# Fitting a nanobody to a RelE/ParE family toxin

A strand edge, several charged side chains and a tryptophan at the very end of the chain pose a mixed chemical problem: a binder has to cover nonpolar surface while leaving the polar groups beside it with partners or with water. Here that site belongs to a bacterial RelE/ParE family toxin of a type II toxin-antitoxin system, and the binder is a nanobody. All structures below are computed, so every effect on binding is a prediction rather than a measurement.

Target sequence: MNYTIEYYSEEVRLEVDQLPMGMRVRYQHLVERMEIYGSNLGEPHTSPFGDGLFELRIKGSDGIARVFYCTLTGKRIVMLHSFIKKTQKTPSAERKKAETRMKEVKHGW

Starting nanobody: QLQLVESGGGLVQAGGSMRLSCAASRNIADYIVGWHRQAPGKQRELVAKIYLTSTDYADSVKGRFTISRDNTKNTVYLQMNSLKVEDTAVYYCAARPKGIPLAYWGQGTQVTVSS

Predicted starting complex, target first:
Amino acid sequence: MNYTIEYYSEEVRLEVDQLPMGMRVRYQHLVERMEIYGSNLGEPHTSPFGDGLFELRIKGSDGIARVFYCTLTGKRIVMLHSFIKKTQKTPSAERKKAETRMKEVKHGW
Amino acid sequence: QLQLVESGGGLVQAGGSMRLSCAASRNIADYIVGWHRQAPGKQRELVAKIYLTSTDYADSVKGRFTISRDNTKNTVYLQMNSLKVEDTAVYYCAARPKGIPLAYWGQGTQVTVSS
Repeated sequence: MNYTIEYYSEEVRLEVDQLPMGMRVRYQHLVERMEIYGSNLGEPHTSPFGDGLFELRIKGSDGIARVFYCTLTGKRIVMLHSFIKKTQKTPSAERKKAETRMKEVKHGW
Repeated sequence: QLQLVESGGGLVQAGGSMRLSCAASRNIADYIVGWHRQAPGKQRELVAKIYLTSTDYADSVKGRFTISRDNTKNTVYLQMNSLKVEDTAVYYCAARPKGIPLAYWGQGTQVTVSS
């Protein structure tokens, strides 16, 4: 059975849909692989962050898009939060947002 | 914003029956809707869920509980038969669109089964 891609909210889905075209195409290819092979595609595409949190990386001309996601039972992968890193800015605030959303989806239904 | 209001709870003798209702503030025909319960001192657990015509139940309630929906009333029901003392809990309705795991929750309705 294939994995299913879900989104924390419609806003998160829209954030990904509005990535620059090159990044959107690469995102789509990576998601299709995740639907077949699961949440861990390996470096450089995905990295685990502990406690079930993962990061998908999509390289583009304007930086690297990063999509935090987690897994739920039933082969469900949930995209939690996306952003584009254009500088060396640390992702601590972005990671905390994703961790909060992960707890929300895992403790809910 | 979706609001869910549970009703129909109360006190019932063991072996009795009760029907819970979950009224939604707008159309939920294509939402996944579930009934959950939380007994004192225990974690909240899924009891039954419905999506379109597909239903699923916790093992502890199979054959006794039936989930159903009336989309013309934006309402989902839980028919509970052959009630046991261990069914005593606060029952919550939850609803979410397919593909979005974060659900809207009602405030809950108390069900108390006395021996």

Residues are numbered sequentially along each chain, not by an antibody scheme. At the start, the nanobody's Ile32, His36, Leu46, Lys49, Ala94, Arg96, Ala103 and Trp105 surround the toxin's terminal Trp109, while Gly99 in its CDR3 loop forms a backbone hydrogen bond with toxin Tyr7. Each step makes one edit to the working design, the best nanobody so far, and is compared with it.

## 1. Leucine 102 to glutamate

Leu102 in CDR3 rests against toxin Tyr8 and Glu104. With glutamate in its place, the design is inferior by the score. The complex cannot be modelled reliably, so repulsion from Glu104 in this arrangement of the loop is only a possible cause.

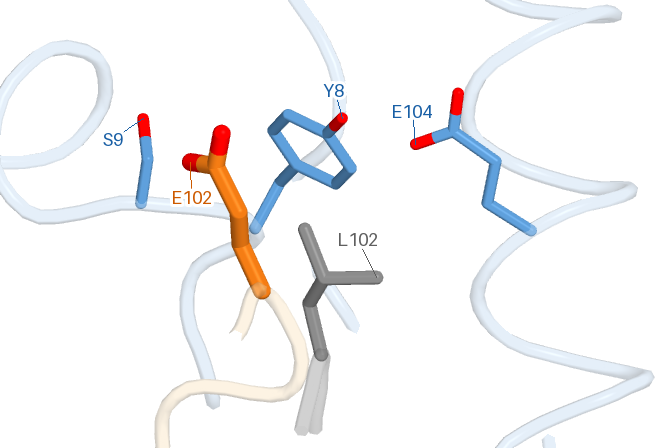
Leucine 102 (gray) to glutamate (orange), with toxin Tyr8, Ser9 and Glu104 in blue. These views use one predicted model apiece and draw its polar contacts as dashes; the text goes by what most predictions agree on, which may be fewer bonds.

## 2. Isoleucine 100 to leucine

Ile100 in CDR3 lies against toxin Ser9, and leucine moves its branch point one carbon outward. The variant is inferior by the score. Its placement on the toxin is uncertain, leaving no contacts to explain the loss.

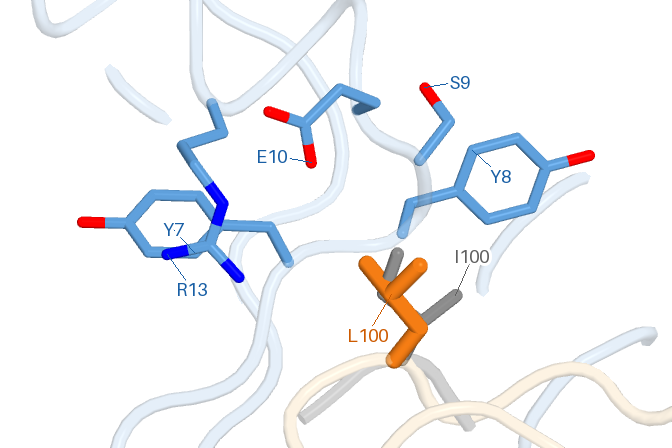
Isoleucine 100 to leucine, with toxin Tyr7 through Glu10 and Arg13.

## 3. Arginine 96 to glutamine

Arg96 in CDR3 forms a salt bridge with toxin Glu6 and touches Trp109, but also sits near the like charge of toxin Arg76. Neutral glutamine is inferior by the score. No dependable pose emerges; losing the salt bridge may cost more than relieving the repulsion gains.

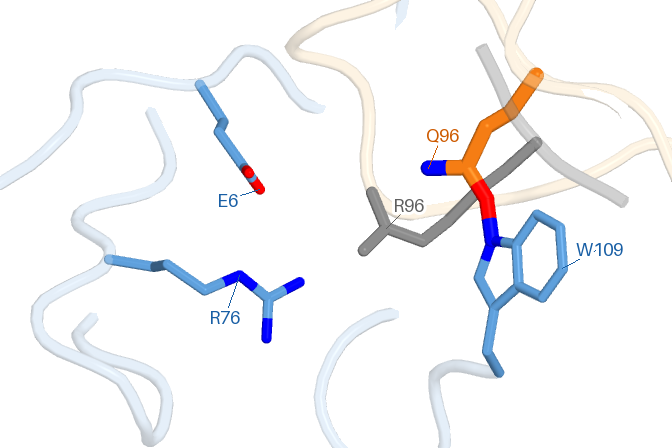
Arginine 96 to glutamine, with toxin Glu6, Arg76 and Trp109.

## 4. Arginine 96 to glycine

Glycine removes the whole side chain that reaches toxin Glu6 and Trp109. By the score, this is inferior too, and the binding geometry is unresolved. Both replacements suggest that arginine's length or charge is useful here.

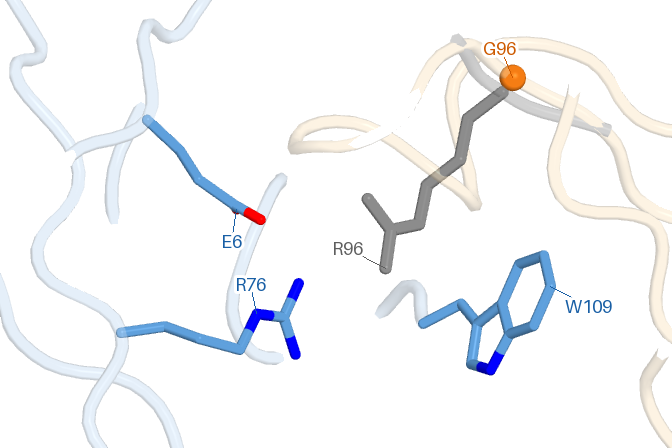
Arginine 96 to glycine, overlaid on the earlier design's pose, with toxin Glu6, Arg76 and Trp109.

## 5. Isoleucine 100 to threonine

Threonine keeps the branching of Ile100, beside toxin Ser9, in a smaller and more polar side chain. The result is inferior by the score and has no trustworthy pose. Branching alone is apparently not enough.

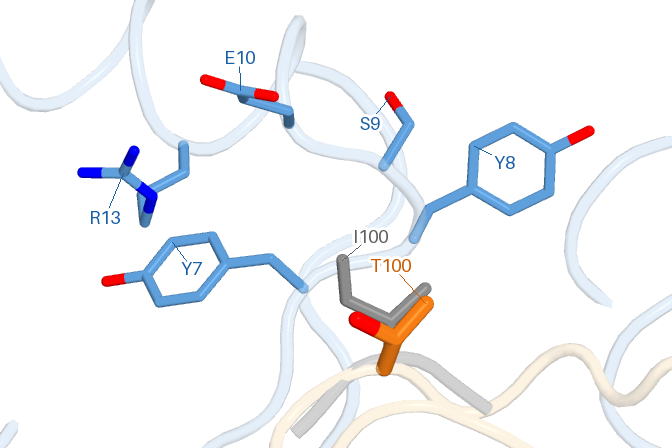
Isoleucine 100 to threonine, with toxin Tyr7 through Glu10 and Arg13.

## 6. Alanine 94 to leucine

Ala94, at the base of CDR3, touches toxin Trp109. Enlarging it to leucine gives a design that is inferior by the score. The nanobody cannot be placed with confidence, perhaps because leucine takes up room that the toxin's indole ring needs.

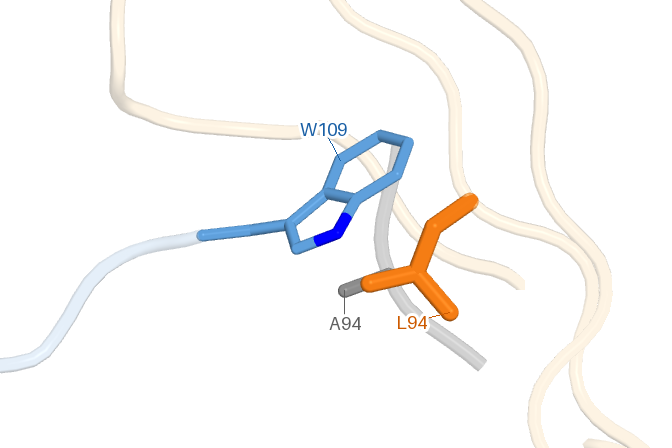
Alanine 94 to leucine, beside toxin Trp109.

## 7. Alanine 94 to valine

Valine is a more modest enlargement of the same alanine against toxin Trp109. It is also inferior by the score, with an uncertain pose, so the space may be tight. The starting nanobody remains the working design.

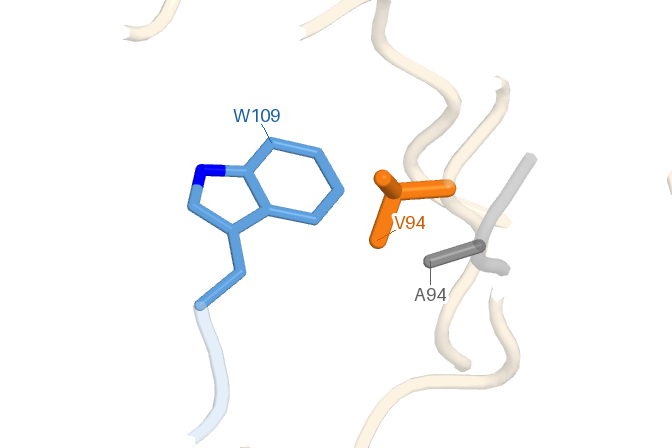
Alanine 94 to valine, beside toxin Trp109.

## 8. Proline 101 to tryptophan

Pro101 in CDR3 sits against toxin Val78 and Val105. The tryptophan variant is far superior by the score and becomes the working design.

Trp101 makes backbone hydrogen bonds with toxin Tyr7 and Tyr8 and contacts Tyr8, Val105 and Gly108. The nanobody's Leu102 also pairs with the Tyr8 backbone, while its Lys49 and Arg96 hydrogen-bond to the backbone of toxin Trp109. Arg96 leaves both its salt bridge to toxin Glu6 and the neighbourhood of Arg76.

Proline has no amide hydrogen and restricts the backbone, so replacing it probably lets CDR3 pair along the toxin's strand edge, while the indole adds packing surface.

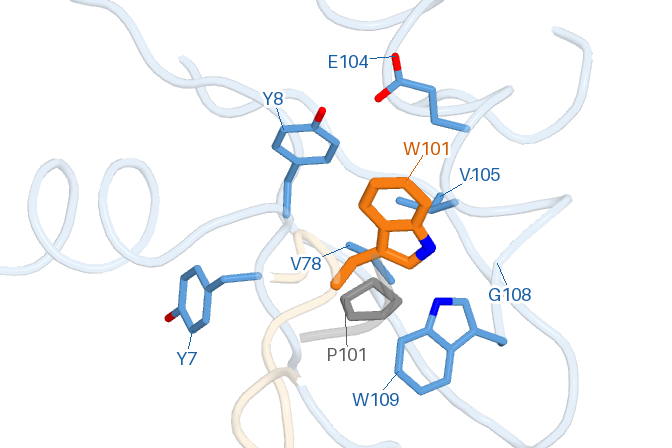
Proline 101 to tryptophan, with toxin Tyr7, Tyr8, Val78, Glu104, Val105, Gly108 and Trp109.

## 9. Alanine 94 to phenylalanine

This edit puts an aromatic ring where Ala94 meets toxin Trp109. It is inferior by the score. Phe94 finds no stable contact, nanobody Ile32 and Leu46 come away from Trp109, and Lys49 loses its hydrogen bond there. New contacts with toxin Glu10 and Arg13, including a salt bridge from nanobody Arg26 to Glu10, apparently cannot offset the disturbed pocket.

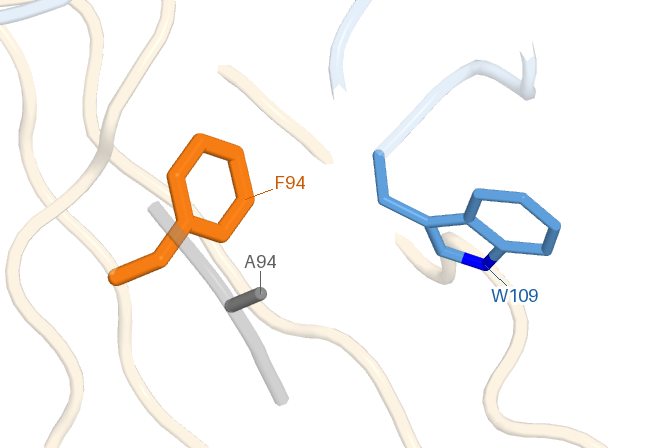
Alanine 94 to phenylalanine, beside toxin Trp109.

## 10. Leucine 102 to proline

Leu102 now pairs with the backbone of toxin Tyr8 and lies against Tyr8 and Ser9. Proline here is far inferior by the score and yields no credible complex. Its inability to donate a backbone hydrogen bond probably disrupts the pairing.

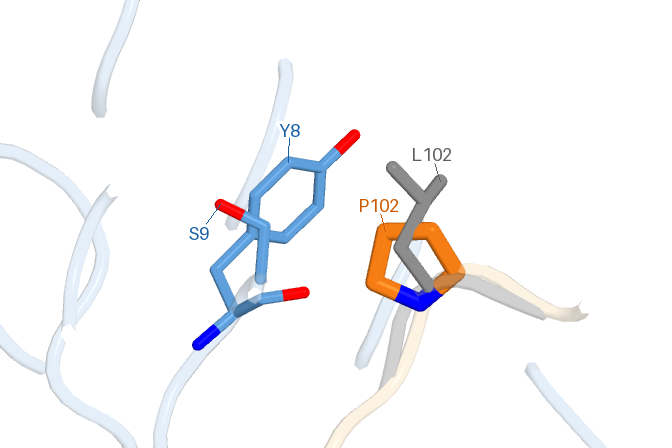
Leucine 102 to proline, with toxin Tyr8 and Ser9.

## 11. Leucine 102 to phenylalanine

Phenylalanine offers toxin Tyr8 and Ser9 a larger surface than Leu102 does. The design is inferior by the score. Phe102 keeps leucine's contacts, but neighbouring Trp101 loses its backbone bond to Tyr8, suggesting that the ring nudges the loop out of line.

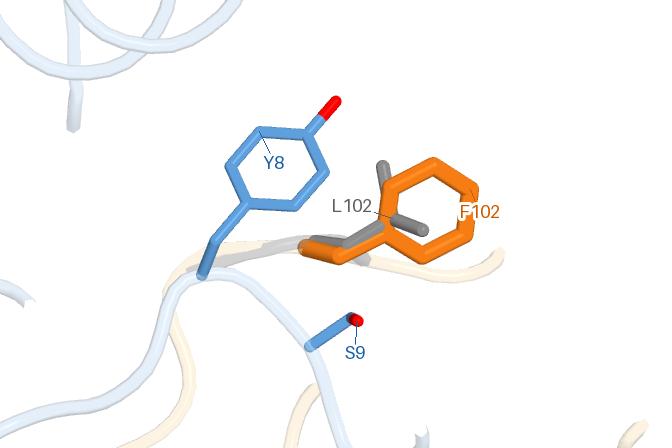
Leucine 102 to phenylalanine, with toxin Tyr8 and Ser9.

## 12. Valine 33 to alanine

Val33 in CDR1 only grazes toxin Trp109. Trimming it to alanine is inferior by the score. Ala33 is just as marginal, yet nanobody Trp101 loses its backbone bond to toxin Tyr8, so valine may support the binding surface indirectly.

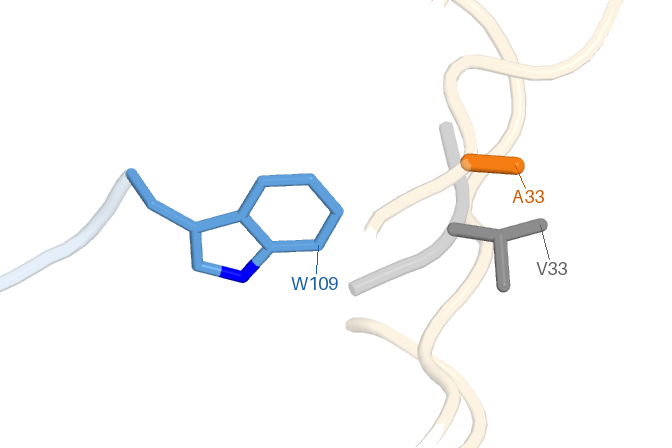
Valine 33 to alanine, near toxin Trp109.

## 13. Proline 97 to asparagine

Pro97 in CDR3 makes only glancing contact with toxin Glu10. By the score, asparagine is inferior. The contacts are unchanged and do not explain this, although proline's rigidity may help to shape the loop.

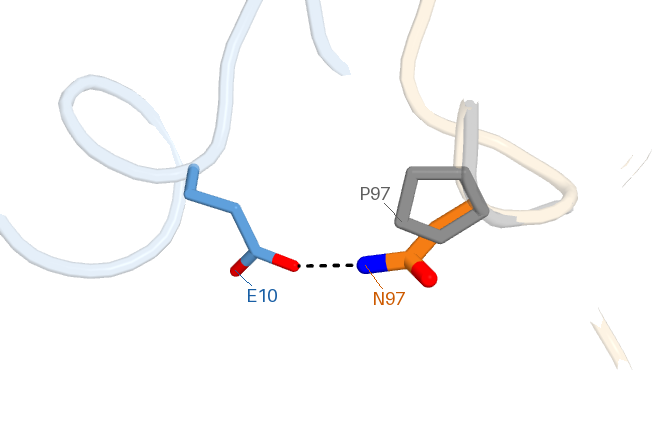
Proline 97 to asparagine, near toxin Glu10.

## 14. Isoleucine 100 to leucine

With Trp101 beside it, Ile100 touches toxin Ser9 and Glu10. Leucine in this setting is inferior by the score. It keeps both contacts and adds toxin Tyr7, so the cause may lie in isoleucine's stronger preference for an extended backbone.

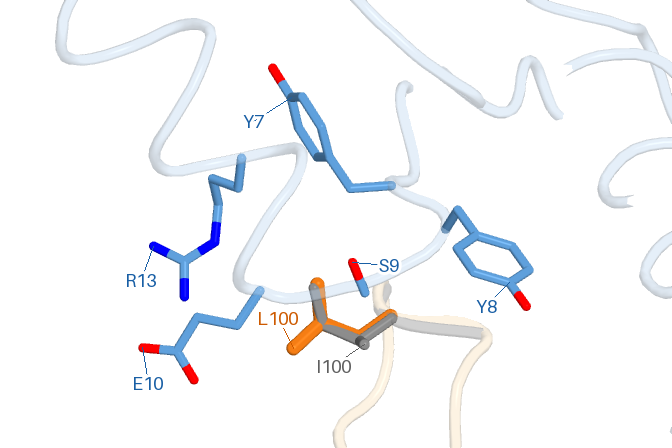
Isoleucine 100 to leucine, with toxin Tyr7 through Glu10 and Arg13.

## 15. Lysine 49 to serine

Lys49 in CDR2 lies against toxin Trp109 and hydrogen-bonds to its backbone. Shortening it to serine leaves the design inferior by the score. Ser49 has no lasting contact, and the hydrogen bonds from nanobody Arg96 to Trp109 and from Trp101 to toxin Tyr8 disappear, despite added packing elsewhere. Lysine's reach seems to help hold the toxin's terminus.

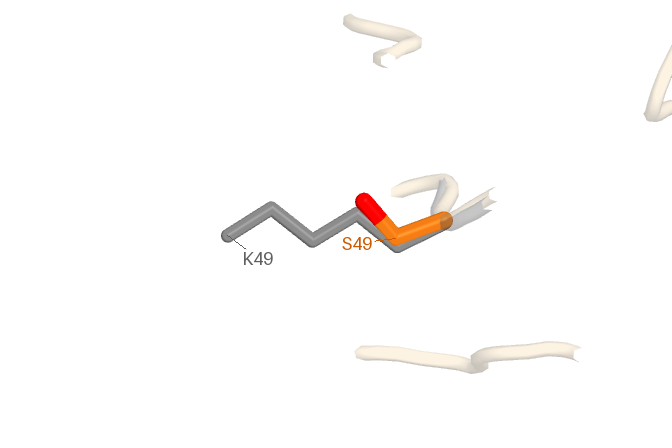
Lysine 49 to serine, with the old binder overlaid on the new pose and no toxin residue near enough to draw.

## 16. Leucine 102 to glutamate

This edit repeats step 1, but Leu102 now pairs with toxin Tyr8 and touches Ser9 instead of Glu104. The variant is superior by the score, and Glu102 joins Trp101 in the working design.

Glu102 retains leucine's backbone bond and packing without forming a salt bridge, while Trp101 stops packing against Tyr8. These contacts do not explain the gain. The reversal from step 1 may arise because the rearranged loop keeps the carboxylate away from toxin Glu104, which is a reason to retest edits after an interface shifts.

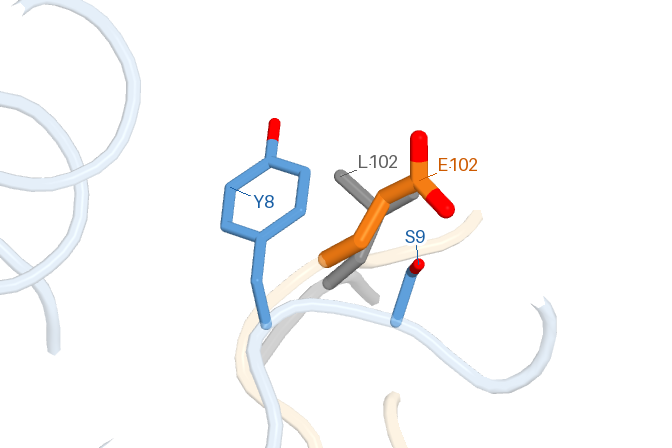
Leucine 102 to glutamate, with toxin Tyr8 and Ser9.

## 17. Alanine 94 to phenylalanine

Ala94 still touches toxin Trp109 in the design carrying Glu102. Here phenylalanine is far inferior by the score. The ring does contact Trp109 this time, but nanobody Ile32 again loses its hold on that residue, consistent with a crowded pocket.

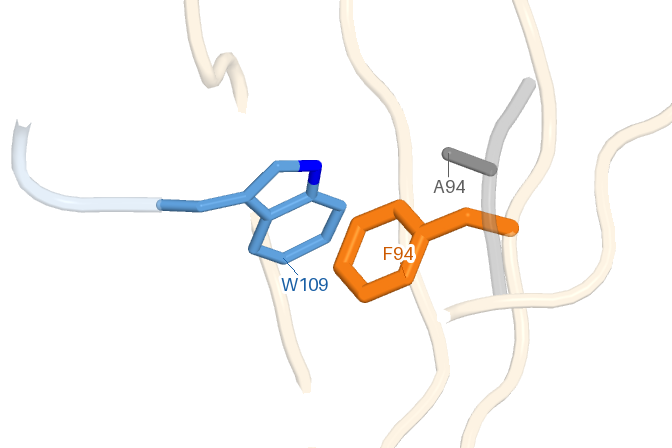
Alanine 94 to phenylalanine, beside toxin Trp109.

## 18. Tryptophan 101 to lysine

In the working design, Trp101 hydrogen-bonds to toxin Glu6, pairs with the Tyr7 and Tyr8 backbone, and contacts Leu72, Val78, Val105, Gly108 and Trp109. Exchanging it for lysine is far inferior by the score.

Lys101 keeps the backbone bonds, but packs only against Tyr8, Val78 and Val105, loses the Glu6 bond and brings a positive charge near toxin Arg76. Tryptophan's value therefore seems to include its side chain as well as the backbone pairing.

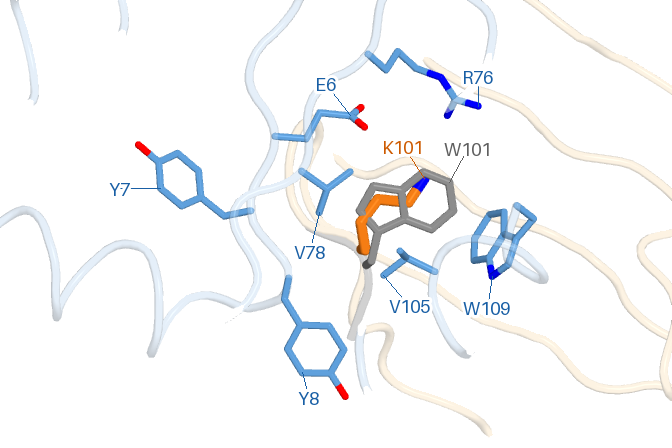
Tryptophan 101 to lysine, with toxin Glu6, Tyr7, Tyr8, Arg76, Val78, Val105 and Trp109.

## 19. Isoleucine 100 to leucine

Ile100, still against toxin Ser9 and Glu10, becomes leucine with both Trp101 and Glu102 present. The outcome is inferior by the score. Leu100 adds toxin Tyr7 and Trp101 regains its packing against Tyr8, again suggesting that shape at this position matters more than added contact.

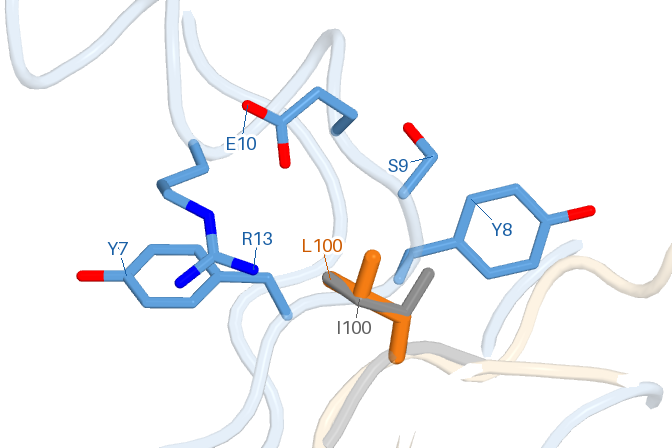
Isoleucine 100 to leucine, with toxin Tyr7 through Glu10 and Arg13.

## What the toxin asks of a binder

The best design carries proline 101 to tryptophan and leucine 102 to glutamate. It is far superior to the start by the score, and its interface is predicted with confidence.

Final nanobody: QLQLVESGGGLVQAGGSMRLSCAASRNIADYIVGWHRQAPGKQRELVAKIYLTSTDYADSVKGRFTISRDNTKNTVYLQMNSLKVEDTAVYYCAARPKGIWEAYWGQGTQVTVSS

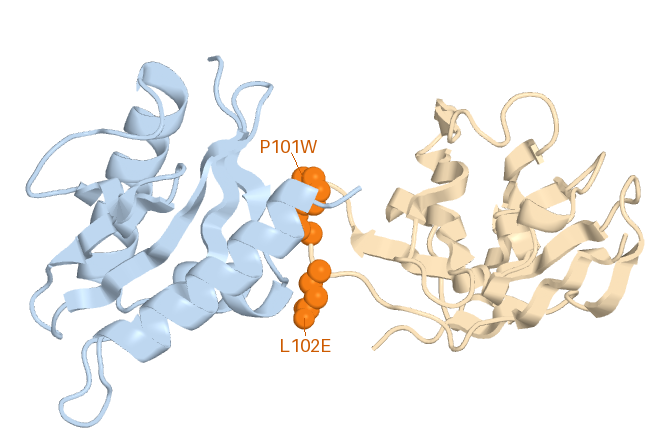
The final complex, with the toxin pale blue, the nanobody pale orange and the changed side chains as orange spheres.

The predictions favor a pocket for toxin Trp109 built from nanobody Ile32, His36, Leu46, Lys49, Ala94 and Arg96. Position 94 does best small, and positions 49 and 96 with long, basic side chains. Val33 and Pro97 appear worth keeping despite their slight contact.

They also favor a CDR3 whose backbone pairs with toxin Tyr7 and Tyr8 through positions 99, 101 and 102. The preferred side chains are isoleucine at 100, tryptophan at 101 to cover the toxin's nonpolar Leu72, Val78 and Val105, and glutamate at 102 once that tryptophan is present. They disfavor added bulk at 94, leucine or threonine at 100, lysine at 101, phenylalanine at 102, and proline at either 101 or 102.